The target is a lipocalin-like domain-containing protein from Pedobacter.

Target sequence: MKKALLILFVAVASLTACKKDPEDKLQGRWNLTKAYFVESTNGTKTSEHNETYEKGDLYVVFDGNKISVYEDGELDDNGTFTATGNSITIKSNNGEEETNQLRWNSKKEFVITSEGTDVIGNTTYVYKSEMTFNKD

Starting nanobody (both chains numbered sequentially): EVQLVESGGGLVQPGGSLRLSCAASGFGKILQVMAWFRQAPGKEREFVAESARRIPPKYGASVVGRFTMSRDDSKNTVYLQMNSLRAEDTAVYYCAAFNPLYLSKPFAYWGQGTLVTVSS

All structures and binding effects here are computed and would need testing at the bench.

The first step combined E50V in CDR2 with Y109E in CDR3. Glu50 had hydrogen-bonded to target Tyr127, despite lying near the like charge of Glu39, and Tyr109 to target Glu96. The pair underperformed badly in silico, and no reliable pose emerged. Losing these bonds or putting a carboxylate near Glu96 could be responsible.

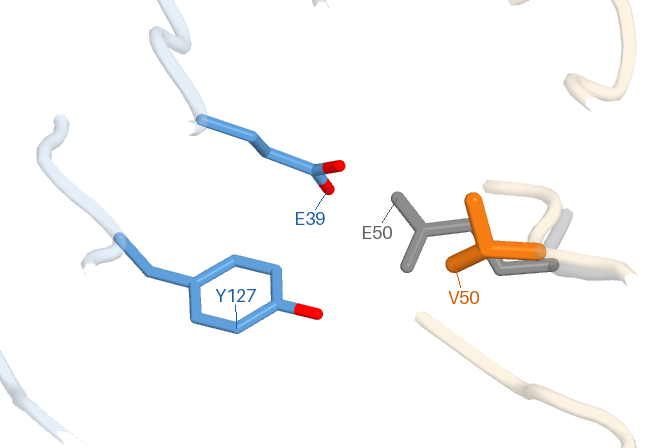
E50V overlaid on the earlier pose near target Glu39 and Tyr127, with the old side chain gray, the new one orange and target residues blue. Here and below, any dashes link polar atoms that lie close in one sampled model; the text counts only contacts that most of the models share.

Next came K29Y and I30T in CDR1. Both original residues bonded through the backbone to target Glu71, and Ile30 also rested against Leu58, Glu71 and Asp72. Predicted binding was weaker. In a shifted pose, Tyr29 lay against target Asp76 and Asp77, while Thr30 only grazed Glu71. The loop seemed to have lost its backbone anchoring.

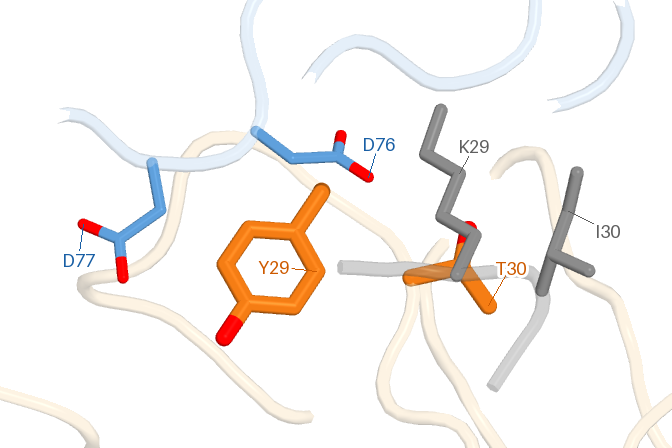
K29Y and I30T near target Asp76 and Asp77, with the old binder overlaid on the new pose.

Y102F removed the hydroxyl from a CDR3 tyrosine that hydrogen-bonded to target Asp77 and leaned on Glu96 and Glu98. Predicted binding was essentially unchanged, and the baseline stood. Phe102 kept the packing, suggesting that the hydroxyl added little.

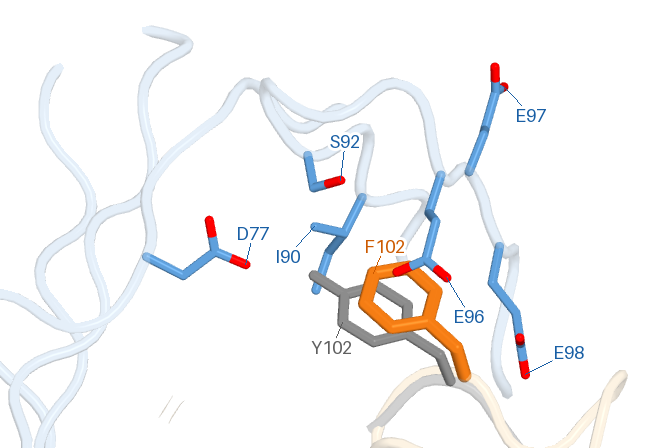
Y102F with target Asp77, Glu96 and Glu98.

L31F enlarged a CDR1 residue that sat against target Leu58 and Met131. It performed on a par with the baseline and was not kept. Phe31 also reached target Leu32, so this hydrophobic patch apparently had room for a ring without rewarding it.

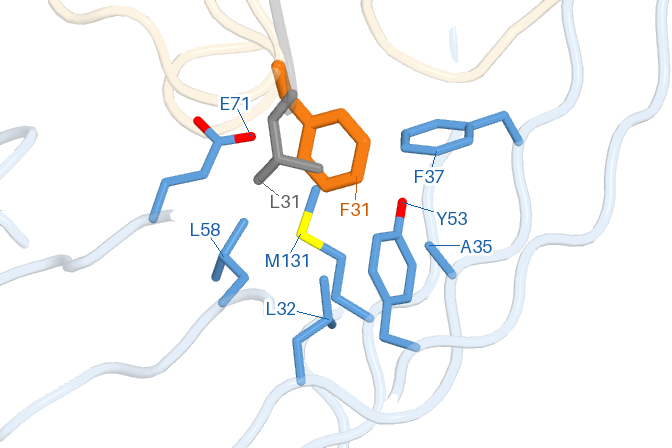
L31F with target Leu32, Leu58 and Met131.

L31E altered the same leucine, together with I55L in CDR2, where Ile55 touched target Phe37 and His49. This variant underperformed in silico. Glu31 made no lasting contact, and Leu55 retained only His49. A charge probably suited the hydrophobic patch poorly, though the lost Phe37 contact may also have mattered.

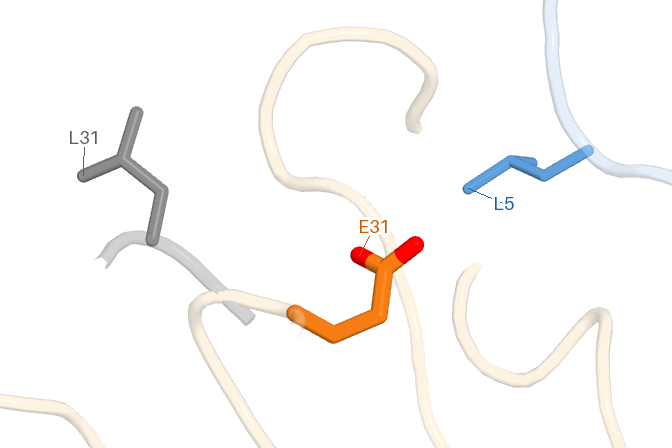
L31E with target Leu5, the old binder overlaid on the new pose.

P106L replaced a CDR3 proline lying across target Gly116, Thr117, Asp118 and Tyr127. Predicted binding was stronger, and this became the baseline. Leu106 kept those partners and added Tyr125, while binder Phe107 traded Tyr127 for Tyr125 and Pro100 reached Tyr127. The longer side chain probably covered the two tyrosines better, although removing proline may also have let the loop settle.

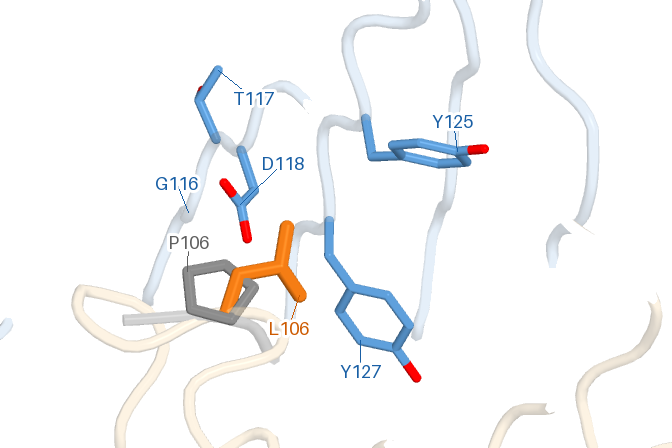
P106L with target Gly116, Thr117, Asp118, Tyr125 and Tyr127.

I30F followed, with Ile30 now touching target Tyr53, Asp57 and Glu71 and still bonding to Glu71 through its backbone. The computed result was about level, so isoleucine stayed. Phe30 preserved these interactions and added target Leu58, but the extra bulk seemed to bring no benefit.

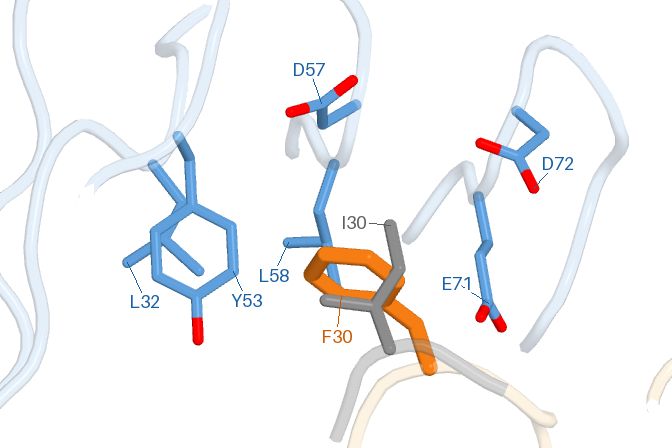
I30F with target Tyr53, Asp57, Leu58 and Glu71.

I30A shrank that isoleucine, alongside P100S in CDR3. Pro100 had contacted target Phe37, Tyr127 and Met131, with a backbone bond to Ser129. The pair outperformed the baseline in silico, and both replacements were carried forward. Ala30 nestled against target Leu58 and Glu71, and the backbones of Ala30 and Lys29 bonded to Asp76. Binder Arg53 gained a salt bridge to Glu71, and Val2 reached target Asn94. Ser100 only brushed the surface, so the gain may reflect a reseating of the loops, but neither replacement can be credited alone.

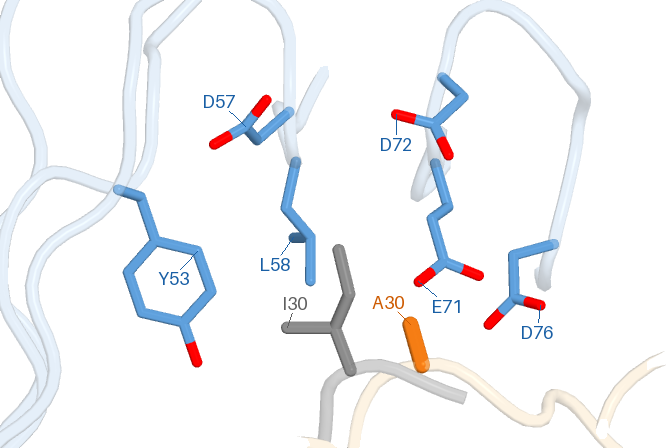
I30A with target Tyr53, Asp57, Leu58, Glu71 and Asp76.

L31F was then tried on this baseline, where Leu31 still met target Leu58 and Met131. Predicted binding hardly moved, and leucine was retained. The ring added target Leu32 and Val69, but CDR3 lost backbone bonds to Glu98 and Asn100, perhaps cancelling any gain.

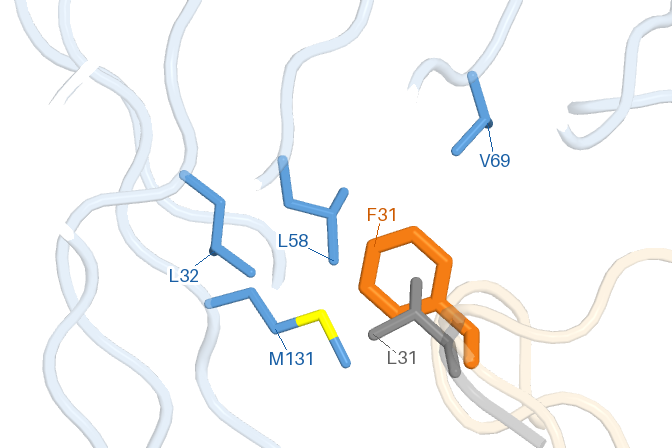
L31F with target Leu32, Leu58, Val69 and Met131.

L103Y changed a CDR3 leucine that lay on target Ser114, Glu115 and Tyr127, with its backbone bonded to Glu98. The variant roughly matched the baseline in silico and was set aside. Tyr103 added target Gly116 and a hydrogen bond to the Tyr127 backbone, while binder Leu31 lost Met131. This looked like an even exchange.

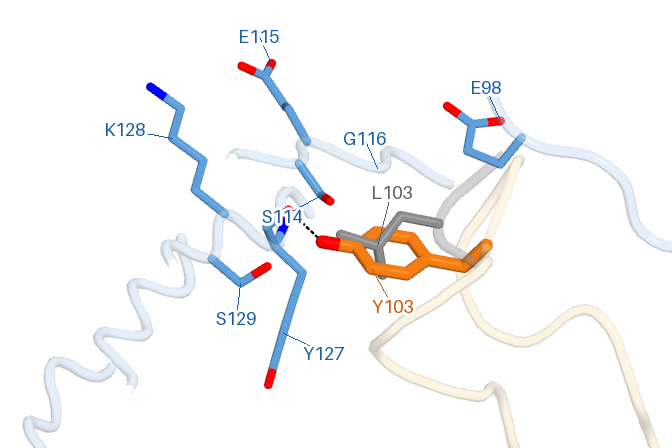
L103Y with target Glu98, Ser114, Glu115, Gly116 and Tyr127.

G28R and S104K introduced positive charge into CDR1 and CDR3. Gly28 had skimmed target Asp76 and Asp77, and Ser104 had bonded to Glu98 through both backbone and side chain. Predicted binding was weaker. Arg28 touched Asp76 and Lys104 kept the backbone bond to Glu98, yet neither formed a salt bridge. Losing the serine hydroxyl or glycine's flexibility may have outweighed any attraction to these acids.

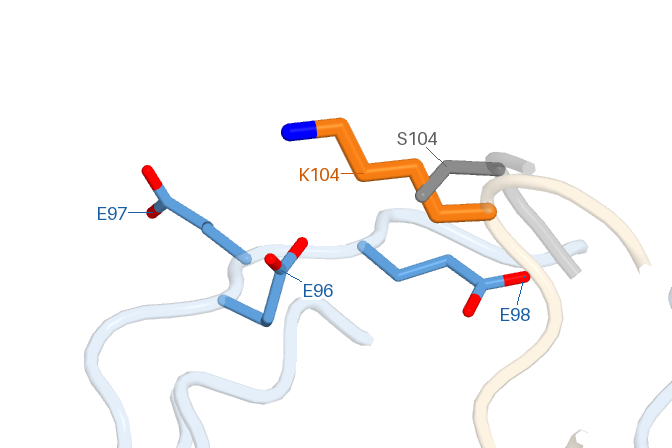
S104K with target Glu96, Glu97 and Glu98.

The next step paired L103I with F107V. Leu103 held its contacts with target Glu98, Ser114, Glu115 and Tyr127, while Phe107 covered Ile120 and Tyr125 and made a backbone bond to Asp118. The variant underperformed by a wide margin, with no dependable model of the complex. Two beta-branched residues may have distorted CDR3, or valine may have been too small to replace the ring.

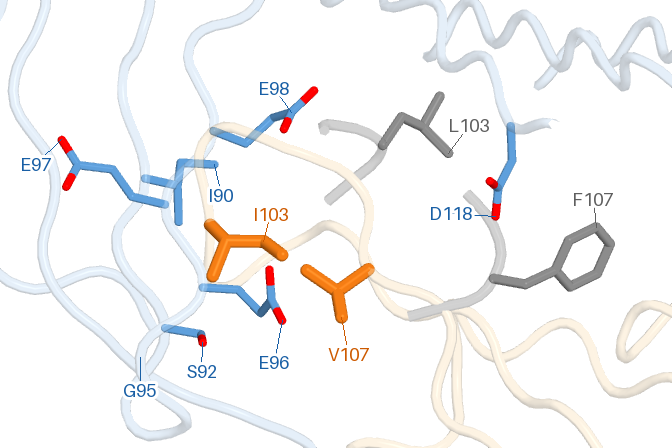
L103I and F107V overlaid on the earlier pose, near target Glu96, Glu98 and Asp118.

K29R came with A108I in CDR3. The Lys29 backbone had bonded to target Asp76, and Ala108 had scarcely reached Glu96. Predicted binding was much weaker. The pose moved, leaving Arg29 only loosely near target Glu71, Glu74 and Asp76, and Ile108 against Asp118, Tyr125 and Tyr127. Those three had been partners of binder Leu106, so the added bulk may have upset the CDR3 fit, though Arg29 could share the blame.

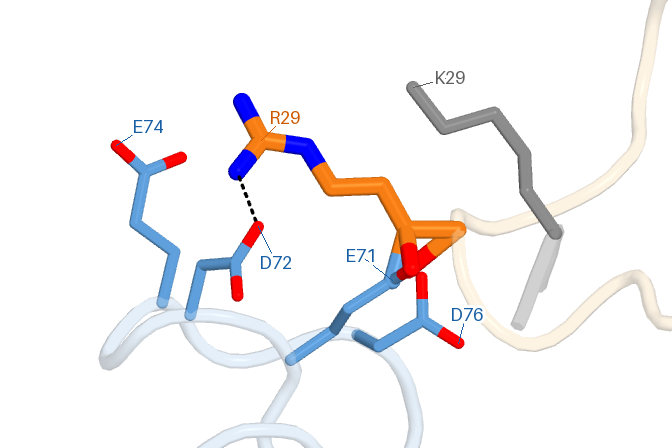
K29R with target Glu71, Asp72, Glu74 and Asp76.

R54K changed a CDR2 arginine that formed a salt bridge with target Asp57, lay against Tyr53 and hydrogen-bonded to the Thr52 backbone. It underperformed heavily in silico. Lys54 kept the salt bridge and the Tyr53 contact but lost the Thr52 bond. Charge alone was apparently insufficient, probably because arginine's flat guanidinium group can engage several partners at once.

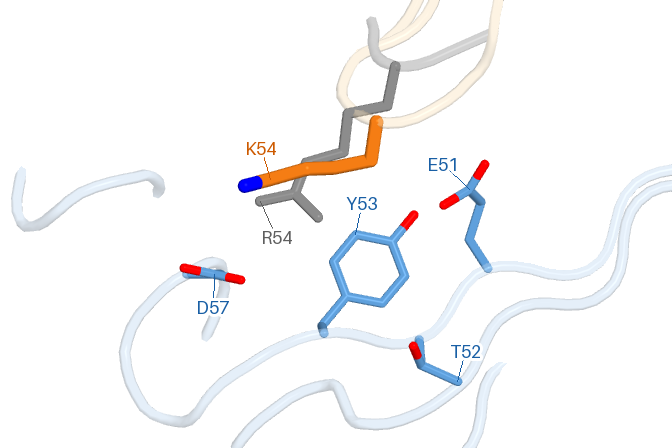
R54K with target Glu51, Thr52, Tyr53 and Asp57.

L31H and R53K altered the leucine on target Leu58 and Met131 and the CDR2 arginine paired with Glu71. Predicted binding fell steeply, and no trustworthy pose was found. A polar ring on the hydrophobic patch and a poorer salt bridge are both plausible causes.

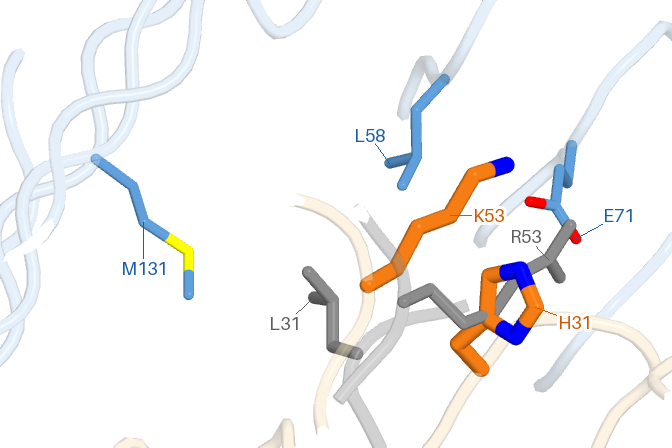
L31H and R53K overlaid on the earlier pose, near target Leu58, Glu71 and Met131.

L31Y, by itself, replaced the leucine contacting target Leu58 and Met131. Predicted binding was far weaker. The pose shifted, Tyr31 found no stable partner, and binder Ala30 came away from target Leu58 and Glu71. Since phenylalanine had been tolerated, the hydroxyl was the likely problem, consistent with the poor showing of the glutamate and histidine variants.

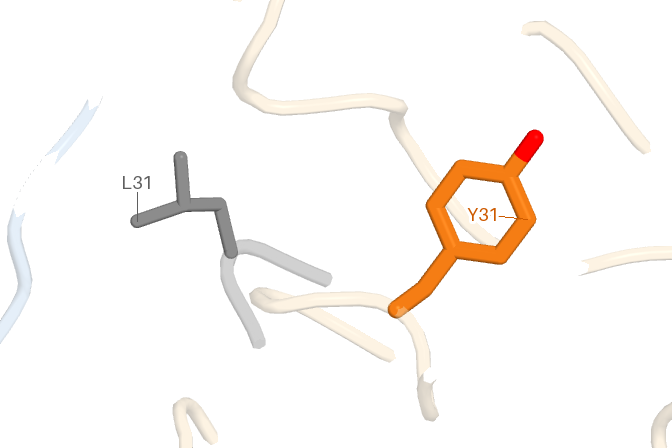
L31Y with the old binder overlaid on the new pose and no target residue close enough to be drawn.

The best design overall carried I30A, P100S and P106L. It far outperformed the starting nanobody in silico, and its interface was modelled with confidence.

Final sequence: EVQLVESGGGLVQPGGSLRLSCAASGFGKALQVMAWFRQAPGKEREFVAESARRIPPKYGASVVGRFTMSRDDSKNTVYLQMNSLRAEDTAVYYCAAFNSLYLSKLFAYWGQGTLVTVSS

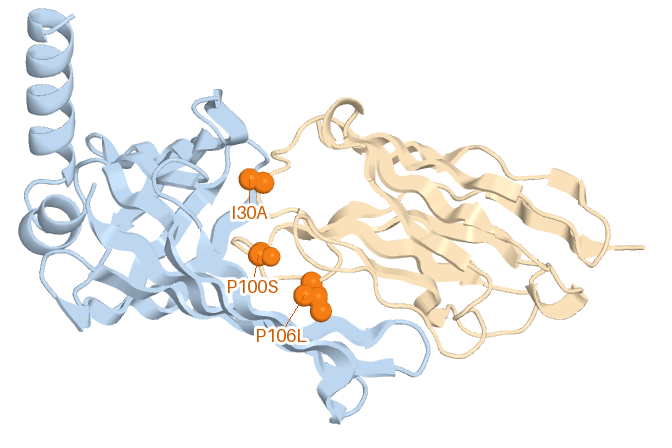
The final complex, with the target pale blue, the binder pale orange and the replaced side chains as orange spheres.

For this acidic target, the predictions favor hydrophobic coverage of its strands combined with precisely placed polar contacts. Binder Leu106 and Phe107, supported by Phe98 and framework Phe37 and Trp110, cover target Ile120, Tyr125 and Tyr127. Position 103 accepts leucine or tyrosine, and position 102 either tyrosine or phenylalanine. Position 31 favors a nonpolar leucine or phenylalanine against target Leu58 and Met131, while alanine at 30 is favored in combination with serine at 100.

Among the binder's polar residues, the models most clearly favor arginine at 54, facing target Thr52, Tyr53 and Asp57. They also support, less directly, keeping Arg53 near target Glu71, Ser104 at Glu98 and the CDR1 backbone at Asp76. They argue against polar groups at 31 and lysine at 54 and, from paired replacements only, against shrinking Phe107, enlarging Ala108, changing Glu50 and Tyr109 together, or adding positive charge merely because acids lie nearby.